Biochemist: The target is a CID domain-containing protein from Bilateria, and the sequence here may be one domain of it.
Target sequence: MDAVNAFNMELFSMIDMKPPISRAKMMSVTKAAIKAIKLYKHVVQIVEKFIKKCKPELKVPGLYVIDSIVRQSRHQFGVDKDVFGPRFLKNFTETFQNLYHCQGEDKTKIVRVLNLWQKNGVFDTNILQSLVDMANGNISPNIA
Starting binder, an 80-residue minibinder: MNLNVDFDDDEEALDEVVDAMTWKDVVERADEMSGETLEAILFGFEFKVLEEGPEKEANEGYTEESLEALLARARELRAQ

Predicted starting complex, target first:
Amino acid sequence: MDAVNAFNMELFSMIDMKPPISRAKMMSVTKAAIKAIKLYKHVVQIVEKFIKKCKPELKVPGLYVIDSIVRQSRHQFGVDKDVFGPRFLKNFTETFQNLYHCQGEDKTKIVRVLNLWQKNGVFDTNILQSLVDMANGNISPNIA
Amino acid sequence: MNLNVDFDDDEEALDEVVDAMTWKDVVERADEMSGETLEAILFGFEFKVLEEGPEKEANEGYTEESLEALLARARELRAQ
Repeated sequence: MDAVNAFNMELFSMIDMKPPISRAKMMSVTKAAIKAIKLYKHVVQIVEKFIKKCKPELKVPGLYVIDSIVRQSRHQFGVDKDVFGPRFLKNFTETFQNLYHCQGEDKTKIVRVLNLWQKNGVFDTNILQSLVDMANGNISPNIA
Repeated sequence: MNLNVDFDDDEEALDEVVDAMTWKDVVERADEMSGETLEAILFGFEFKVLEEGPEKEANEGYTEESLEALLARARELRAQ
């Protein structure tokens, strides 16, 4: 079984789980993603599909998967060599539209991650501010 | 608490260990751990801080600098 198929199986094993997702499970998912780095574009697509398809209660766990992959990739390869962050960024508008279909209080957790990314310089400040504004402005009902 | 647990075989153990520790505990006890155990605890603690926010008393002293120092220590321990 190739590394991308293994990652897909590991991530989607979460699809019927109830939060909180264990830290061991998050570690296993993240390690599987990094093992598939040769096909990082497919890894990112798989995460984006999970976020689109998952129940509202799993939207924050899905965001935590993005954060974990990017953060561990930066730890392991260096900020300038991380391929996952730039690739996730390409579809962030759509991804965050899907993330904001979360349960009510979970919007606060999403904004907390965005603020942390701004503080740590993970992504461009203007992009992150627009994603924060999306949460604070009236989010279009059609992103449901 | 037992700091040398195989977290792959006991999924709840990582949560239990990390939830019982302060960041000060992690720093003070890092050299008591295997590189793999330290790496797993650091992973779990990153999530603990993400979930709880950095302002909690248990997370006092958690900075990117201190995290990077312990990640480097974990890599060093794994190489032994």
Every structure and every binding outcome we discuss is computed, and nobody has measured any of them. The first design puts alanine in place of Gly44 and leucine in place of Glu51, both on the binder's third helix. Gly44 gives a backbone hydrogen bond to the target's Arg23, while Glu51 forms a salt bridge with Arg23 and lies against Tyr64. What's the binding verdict on this pair?

Structural biologist: Unfavorable: the prediction is weaker binding, so the starting sequence remains the parent. Ala44 now rests on the target's Met27 and its hydrogen bond to Arg23 is gone. Leu51 still touches Arg23 and Tyr64, but only by packing. A likely reason is that leucine carries no charge and cannot pair with a basic residue. The two mutations came together, so neither can be blamed alone.

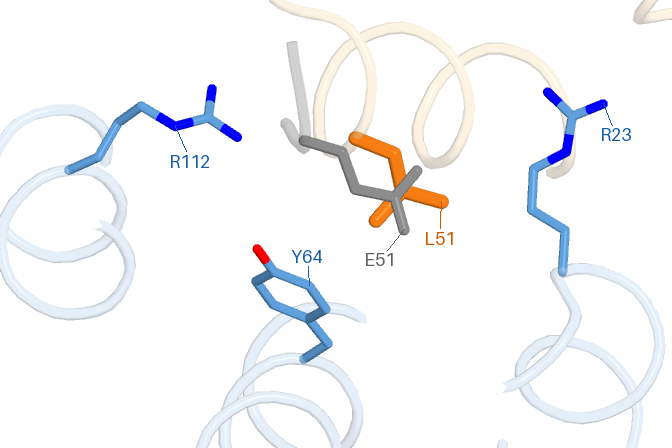
Leucine in place of Glu51, with the target's Arg23, Tyr64 and Arg112; the old side chain is gray, the new one orange and the target's residues blue. Throughout, dashed lines are the polar contacts of just the one model drawn; the description keeps to bonds found in a majority of the models.

Biochemist: Next, leucine in place of Phe47 and lysine in place of Arg78. Phe47, on helix 3, lies against the target's Arg23, Met26, Tyr64 and Ser68. Arg78, on helix 4, has no steady contact with the target. Does this design compromise binding?

Structural biologist: It doesn't; the model expects stronger binding, and both mutations are carried into the new parent sequence. Leu47 still covers Arg23, Met26 and Tyr64. Ser68 is now met by the binder's Phe43, and Leu50 reaches Asp67. Perhaps a smaller apolar side chain suits this spot better than the phenyl ring. Lys78 touches nothing steadily, which points toward position 47, although the two were never separated.

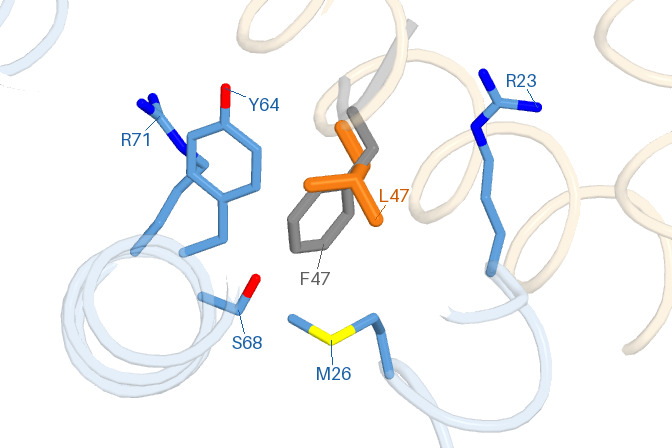
Leucine in place of Phe47, with the target's Arg23, Met26, Tyr64, Ser68 and Arg71.

Biochemist: Now isoleucine in place of Glu46 and leucine in place of Arg75. In the parent sequence Glu46 has a salt bridge with the target's Arg71 and hydrogen bonds to Gln72 and His75. Arg75, on helix 4, only grazes His75. If this variant were made, would it lose grip on the target?

Structural biologist: No, its predicted grip stays about the same, and the parent sequence is kept. Ile46 holds on to Arg71 by packing alone, and Leu75 now rests against His75. Glu51 trades its salt bridge with Arg23 for a hydrogen bond to Tyr64. It seems the charged and polar contacts of Glu46 can be given up here without a net cost, though Leu75 may be helping to cover the loss.

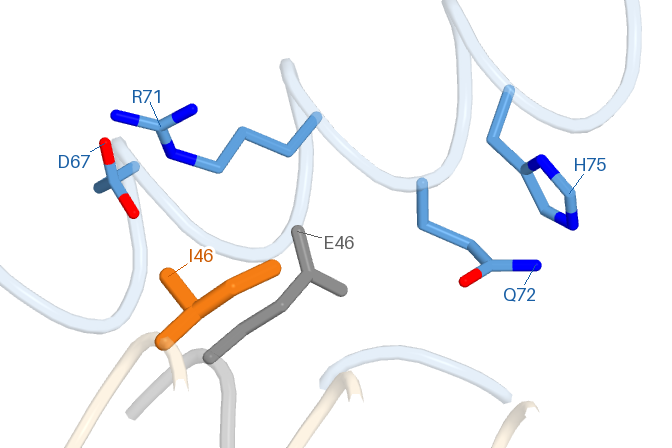
Isoleucine in place of Glu46, with the target's Asp67, Arg71, Gln72 and His75.

Biochemist: Consider tryptophan in place of Phe43 together with leucine in place of Glu51. Phe43 sits on helix 3 against the target's Met26, Met27, Thr30, Ser68 and Gln72. Glu51 pairs with Arg23, touches Tyr64 and gives a backbone hydrogen bond to Arg112. What's the verdict?

Structural biologist: Strongly unfavorable: binding is predicted to be far weaker, and the parent sequence stands. The model does not settle on a reliable arrangement of the two chains, so there are no new contacts to interpret. Tryptophan's larger ring system may not fit where phenylalanine did, but the loss of Glu51's charge could matter as well.

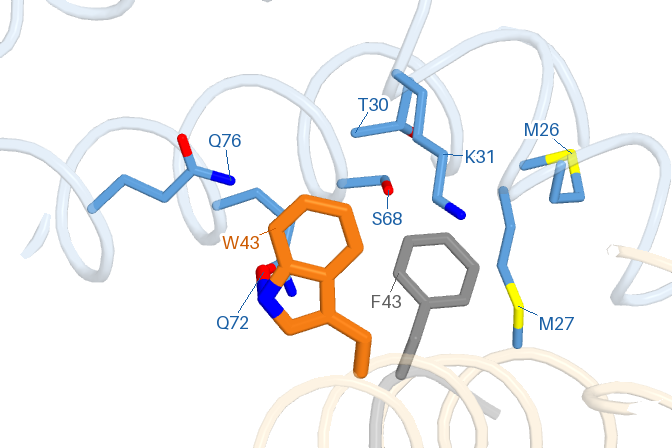
Tryptophan in place of Phe43, with the target's Met26, Met27, Thr30, Lys31, Ser68, Gln72 and Gln76.

Biochemist: Back to position 46, with aspartate in place of Glu46 and histidine in place of Glu64. Glu46 makes the contacts with Arg71, Gln72 and His75 that we just covered. Glu64, on helix 4, has its own salt bridge with Arg71. Is binding compromised?

Structural biologist: Yes, and by a wide margin in the prediction; the parent sequence does not change. Asp46 keeps a salt bridge with Arg71 but loses Gln72 and His75. That can't be the whole story, because Ile46 lost the same hydrogen bonds at no net cost. His64 merely grazes Asn120 and no longer pairs with Arg71, so the missing acidic charge there is a candidate. The pair leaves the question open.

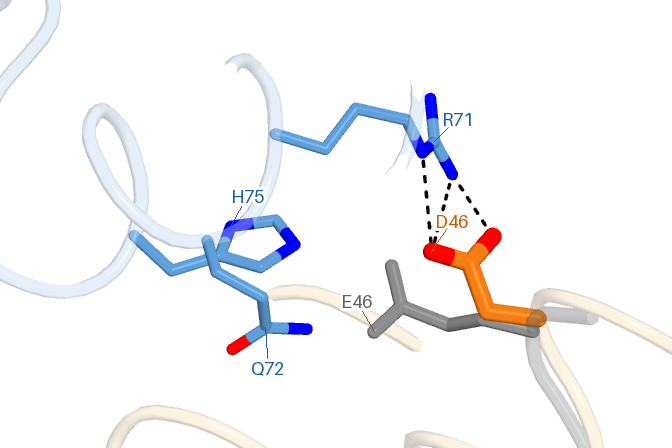
Aspartate in place of Glu46, with the target's Arg71, Gln72 and His75.

Biochemist: Tryptophan in place of Phe43 again, this time with aspartate in place of Ala40. Ala40 lies one helical turn before Phe43 and rests on Met27; Phe43 covers Met26, Met27, Thr30, Ser68 and Gln72. Would this variant lose its grip?

Structural biologist: Yes, its grip is expected to loosen greatly, and the parent sequence is retained. Trp43 does find contacts: Met27, Thr30, Lys31 and Gln72, plus a hydrogen bond to Ser68. But it leaves Met26, and the binder's Leu47 loses both Met26 and Tyr64. The bulk of tryptophan probably disturbs its neighbors. Asp40 still touches Met27, where a charge is a poor match for an apolar side chain, so it may share the blame.

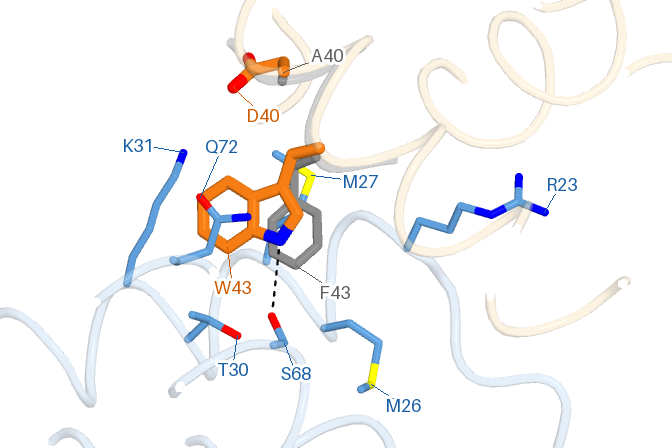
Tryptophan in place of Phe43 and aspartate in place of Ala40, with the target's Arg23, Met26, Met27, Thr30, Lys31, Ser68 and Gln72.

Biochemist: Moving to helix 1: threonine in place of Asp15, with glutamine in place of Glu39. Asp15 has a salt bridge with Arg23, hydrogen-bonds to that residue's backbone and touches Ser22. Glu39 just reaches Lys31. What's the binding verdict?

Structural biologist: Unfavorable: weaker binding is predicted, and the parent sequence stays. Thr15 still touches Arg23 and hydrogen-bonds to the backbone of Ala24, but the salt bridge is gone. Threonine has no charge to offer Arg23, which is the simplest explanation. Gln39 has no steady contact, and since Glu39 had little, its share is probably small, though untested.

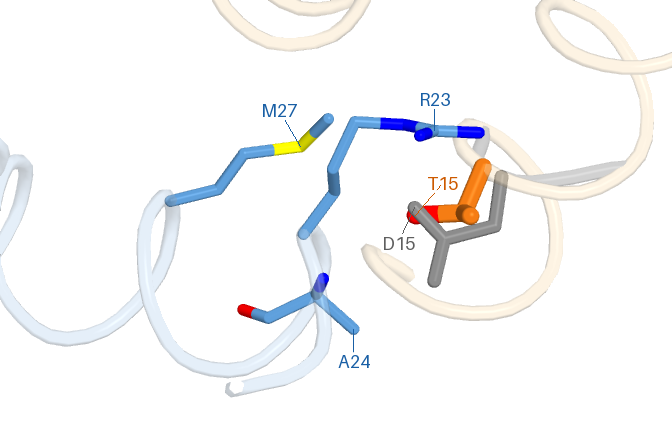
Threonine in place of Asp15, with the old binder laid onto the new pose and the target's Arg23, Ala24 and Met27.

Biochemist: Now valine in place of Phe43 and phenylalanine in place of Leu71. Phe43 has the same five target neighbors as before, and Leu71, on helix 4, rests against His75. Does this compromise binding?

Structural biologist: Yes, severely, according to the prediction, so the parent sequence is unchanged. Val43 touches only Met27, leaving Met26, Thr30, Ser68 and Gln72 without their partner. Valine is likely too small to cover this patch. Phe71 still lies against His75, but its effect can't be read separately.

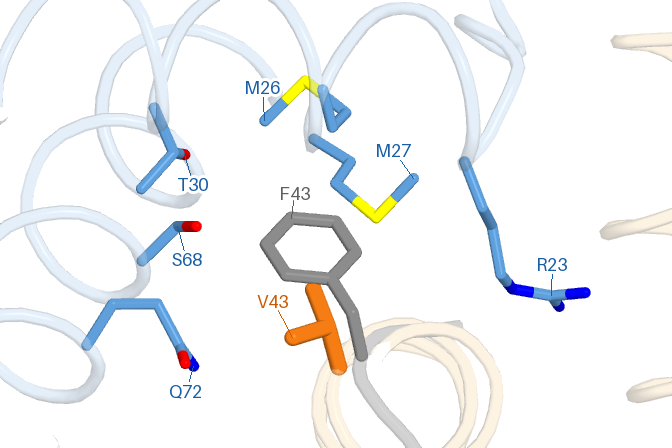
Valine in place of Phe43, with the target's Arg23, Met26, Met27, Thr30, Ser68 and Gln72.

Biochemist: What about a longer, unbranched side chain: methionine in place of Phe43, with leucine in place of Glu39? Phe43's contacts are as before, and Glu39 only skims Lys31. Would the variant lose grip?

Structural biologist: Yes, its modelled grip loosens a great deal, and the parent sequence carries on. Met43 keeps Met27, Thr30 and Gln72 but misses Met26 and Ser68, while Leu47 lets go of Tyr64. Methionine is apolar but lacks the broad, rigid ring, which may be what this patch needs. Leu39 makes no steady contact.

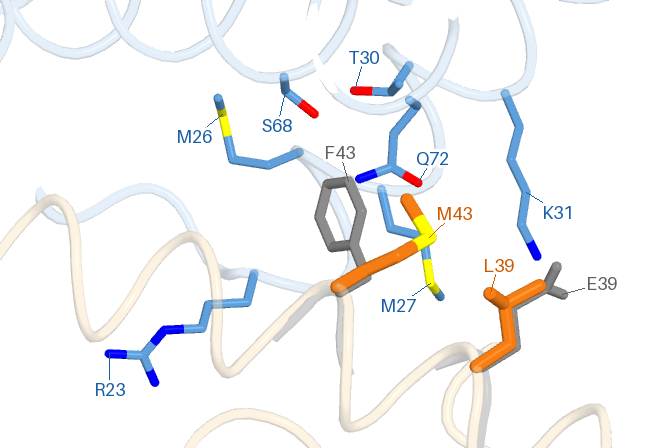
Methionine in place of Phe43 and leucine in place of Glu39, with the target's Arg23, Met26, Met27, Thr30, Lys31, Ser68 and Gln72.

Biochemist: Here is an unusual one: proline in place of Glu46, within helix 3, plus phenylalanine in place of Asn59. Glu46 has its salt bridge with Arg71 and hydrogen bonds to Gln72 and His75. Asn59 is in a loop with no steady target contact. What's the verdict?

Structural biologist: Favorable: stronger binding is predicted, and both mutations enter the new parent sequence. Pro46 keeps only packing against Arg71. Glu51 swaps its Arg23 salt bridge for one with Lys109 and hydrogen-bonds to Tyr64. The contacts don't fully explain the gain, since isoleucine at 46 brought some of the same changes with no benefit. Phe59 touches nothing on the target, but a contribution from within the binder can't be excluded.

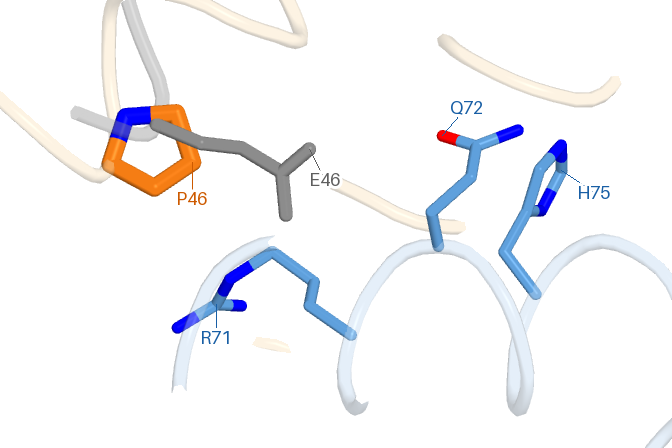
Proline in place of Glu46, with the target's Arg71, Gln72 and His75.

Biochemist: On this new parent sequence, try methionine in place of Phe43 again, with leucine in place of Lys48. Phe43 now lies against Met26, Met27, Thr30 and Ser68. Lys48 comes only marginally near Arg23. Is binding compromised?

Structural biologist: Yes, badly, in the prediction; the parent sequence is kept. Met43 holds Met27 but otherwise turns to Arg71 and Gln72. Ala40 loses Met27, and Gly44 loses its backbone hydrogen bond to Arg23. As before, methionine appears to be a poor stand-in for an aromatic ring. Leu48 is no closer to Arg23 than lysine was.

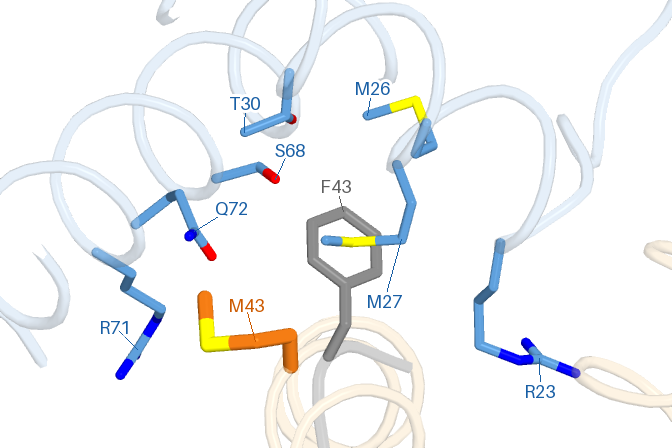
Methionine in place of Phe43, with the target's Arg23, Met26, Met27, Thr30, Ser68, Arg71 and Gln72.

Biochemist: Next, glutamine in place of Lys48 and aspartate in place of Pro54. Pro54 is in the loop after helix 3, resting on Arg112 and Leu116. Would this variant lose grip?

Structural biologist: Yes, a large loss is predicted, and the parent sequence stays put. Asp54 keeps Leu116 and gains a salt bridge with Lys119, but leaves Arg112. Leu50 also loses its backbone hydrogen bond to Arg112. Aspartate is a weaker partner than proline for apolar Leu116, yet that hardly accounts for so large a drop. Gln48 sits much as Lys48 did.

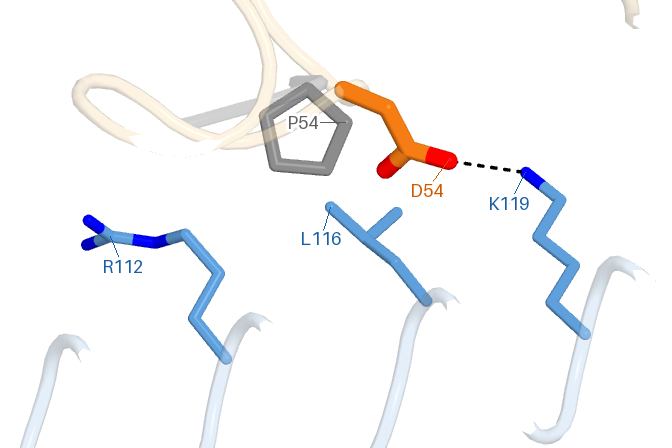
Aspartate in place of Pro54, with the target's Arg112, Leu116 and Lys119.

Biochemist: Now lysine in place of Leu14 and valine in place of Leu47. Leu14, on helix 1, lies against Arg23; Leu47 covers Met26 and Tyr64. What's the binding verdict?

Structural biologist: Strongly unfavorable: far weaker binding is predicted, leaving the parent sequence as it was. The model gives no dependable placement of the binder, so new contacts can't be described. One plausible problem is Lys14, which would bring a positive charge toward the positively charged Arg23. Val47 may add to it.

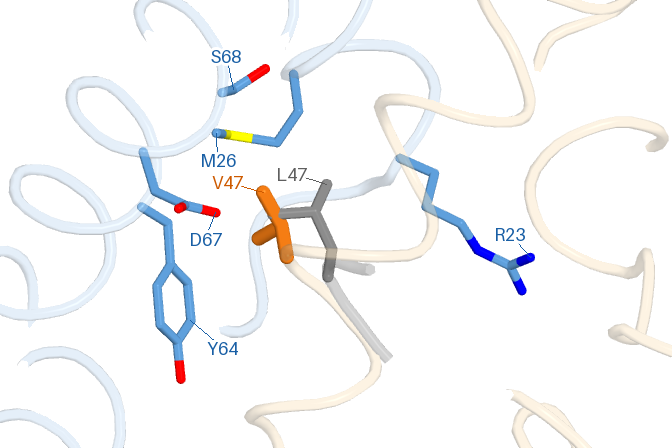
Valine in place of Leu47, with the target's Arg23, Met26, Tyr64, Asp67 and Ser68.

Biochemist: A neutral choice at the same helix 1 position: glutamine in place of Leu14, with glutamine in place of Glu68. Leu14 rests on Arg23, and Glu68, on helix 4, is at the edge of His75. Does this compromise binding?

Structural biologist: Yes, heavily, by the model's estimate, and the parent sequence holds. Neither glutamine keeps a steady contact with the target, and Glu11 loses its hydrogen bond to Ser22. A polar side chain probably replaces leucine's apolar packing poorly. Glu68 had little contact to lose, but its part isn't isolated.

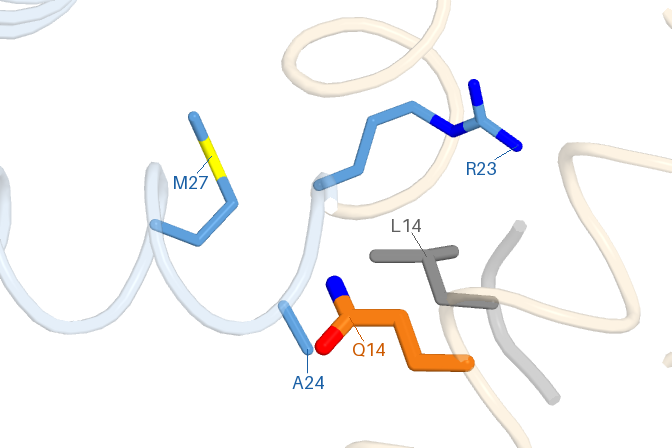
Glutamine in place of Leu14, with the target's Arg23, Ala24 and Met27.

Biochemist: Arginine in place of Leu47, then, with tyrosine in place of Glu68. Leu47 covers Met26 and Tyr64, and Glu68 only edges up to His75. Would the variant lose grip?

Structural biologist: Yes, its grip is predicted to loosen sharply, so the parent sequence remains. Arg47 stays on Tyr64 and hydrogen-bonds to the backbone of Ile21, but it loses Met26 and ends up close to Arg23. Two positive charges side by side should repel, which is a likely cause. Tyr68 does gain packing on His75, without rescuing the design.

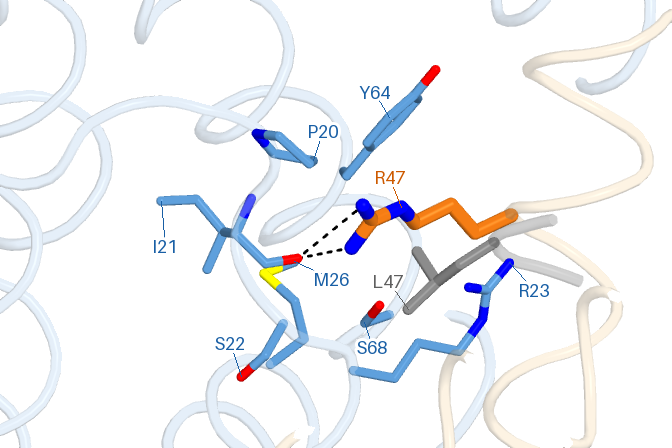
Arginine in place of Leu47, with the target's Pro20, Ile21, Ser22, Arg23, Met26, Tyr64 and Ser68.

Biochemist: Valine in place of Leu47 once more, now with alanine in place of Leu71. Leu47 meets Met26 and Tyr64; Leu71 rests against His75. What's the verdict?

Structural biologist: Unfavorable: weaker binding is predicted, and the parent sequence is kept. Val47 has only marginal contact with Arg23 and Tyr64, and Ala71 has none that lasts. Phe43 shifts too, leaving Met26 and Ser68 for Lys31 and Gln72. Both new side chains are smaller, so lost apolar coverage is the likely reason, with the shares unknown.

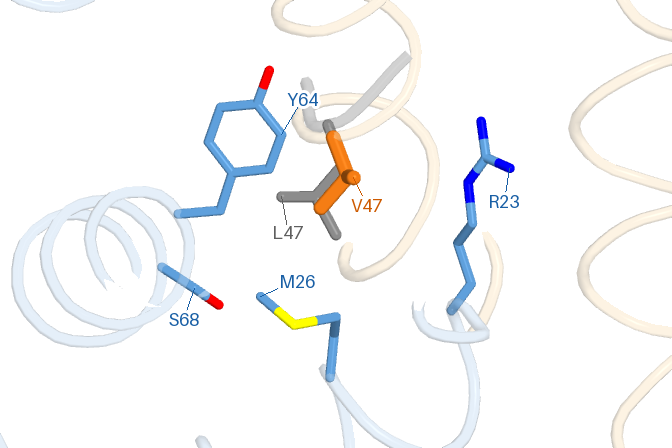
Valine in place of Leu47, with the target's Arg23, Met26, Tyr64 and Ser68.

Biochemist: In the other direction, tryptophan in place of Leu47, with tyrosine in place of Val49. Leu47 has the contacts just named, and Val49 barely meets Arg112. Is binding compromised?

Structural biologist: Yes, with a large predicted loss; the parent sequence stays. Trp47 actually touches more of the target: Arg23, Met26, Tyr64 and Ser68. Meanwhile Pro54 loses Arg112 and Leu116, and Leu50 loses Asp67. The added bulk, from either mutation, may push neighboring contacts away. Tyr49 itself gets only a marginal touch on Leu116.

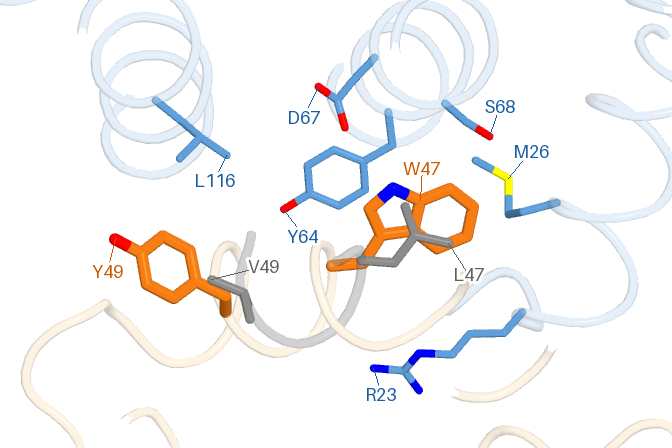
Tryptophan in place of Leu47 and tyrosine in place of Val49, with the target's Arg23, Met26, Tyr64, Asp67, Ser68 and Leu116.

Biochemist: And glutamate in place of Phe43 with leucine in place of Gly44? Phe43 lies against Met26, Met27, Thr30 and Ser68, and Gly44 gives its backbone hydrogen bond to Arg23. Would this variant lose grip?

Structural biologist: Yes, far weaker binding is predicted, and the parent sequence is unchanged. Glu43 gains a salt bridge with Lys31 and a hydrogen bond to Gln72, but of its old neighbors keeps only Met27. Leu44 packs against Arg23 and Met27 without the backbone hydrogen bond. A charged side chain is probably a poor replacement for an aromatic one beside two methionines, though Leu44 may contribute.

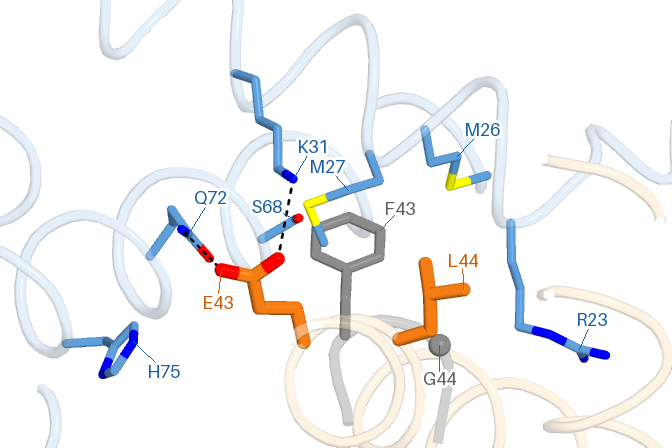
Glutamate in place of Phe43 and leucine in place of Gly44, with the target's Arg23, Met26, Met27, Lys31, Ser68, Gln72 and His75.

Biochemist: Which sequence comes out best overall, and what does this target want from a binder?

Structural biologist: The best is the parent sequence with Pro46, Leu47, Phe59 and Lys78, predicted to bind far more strongly than the starting design.
Best sequence: MNLNVDFDDDEEALDEVVDAMTWKDVVERADEMSGETLEAILFGFPLKVLEEGPEKEAFEGYTEESLEALLARARELKAQ

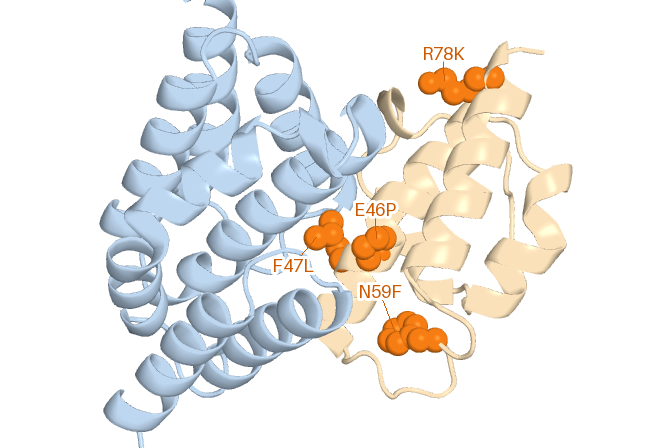
The whole final complex, with the target pale blue, the binder pale orange and the side chains that differ from the start as orange spheres.

Structural biologist: The predictions favor an apolar center on helix 3. Position 43 wants phenylalanine against Met26, Met27, Thr30 and Ser68: tryptophan, valine, methionine and glutamate all fare far worse, though always alongside a second mutation. Position 47 favors leucine, with phenylalanine, tryptophan, valine and arginine all in lower-ranked designs. Around these, Leu14 near Arg23, Leu71 on His75 and Pro54 by Leu116 are best left apolar.

Acidic side chains suit the target's basic residues: Asp15 for Arg23, Glu51 for Arg23 or Lys109, and Glu64 for Arg71. Every design that removes one of them is predicted to be weaker, but each carries another mutation too. Gly44 is worth keeping for its backbone hydrogen bond to Arg23.

Position 46 is the exception, since Glu46 can give way to isoleucine at no cost or to proline in a better design, while aspartate appears only in a much weaker one. What to avoid, on this evidence, is a positive charge near Arg23, a polar or charged side chain in the apolar center, and a side chain too large or too small at 43 or 47. New contacts alone are no guarantee, as Trp47 shows.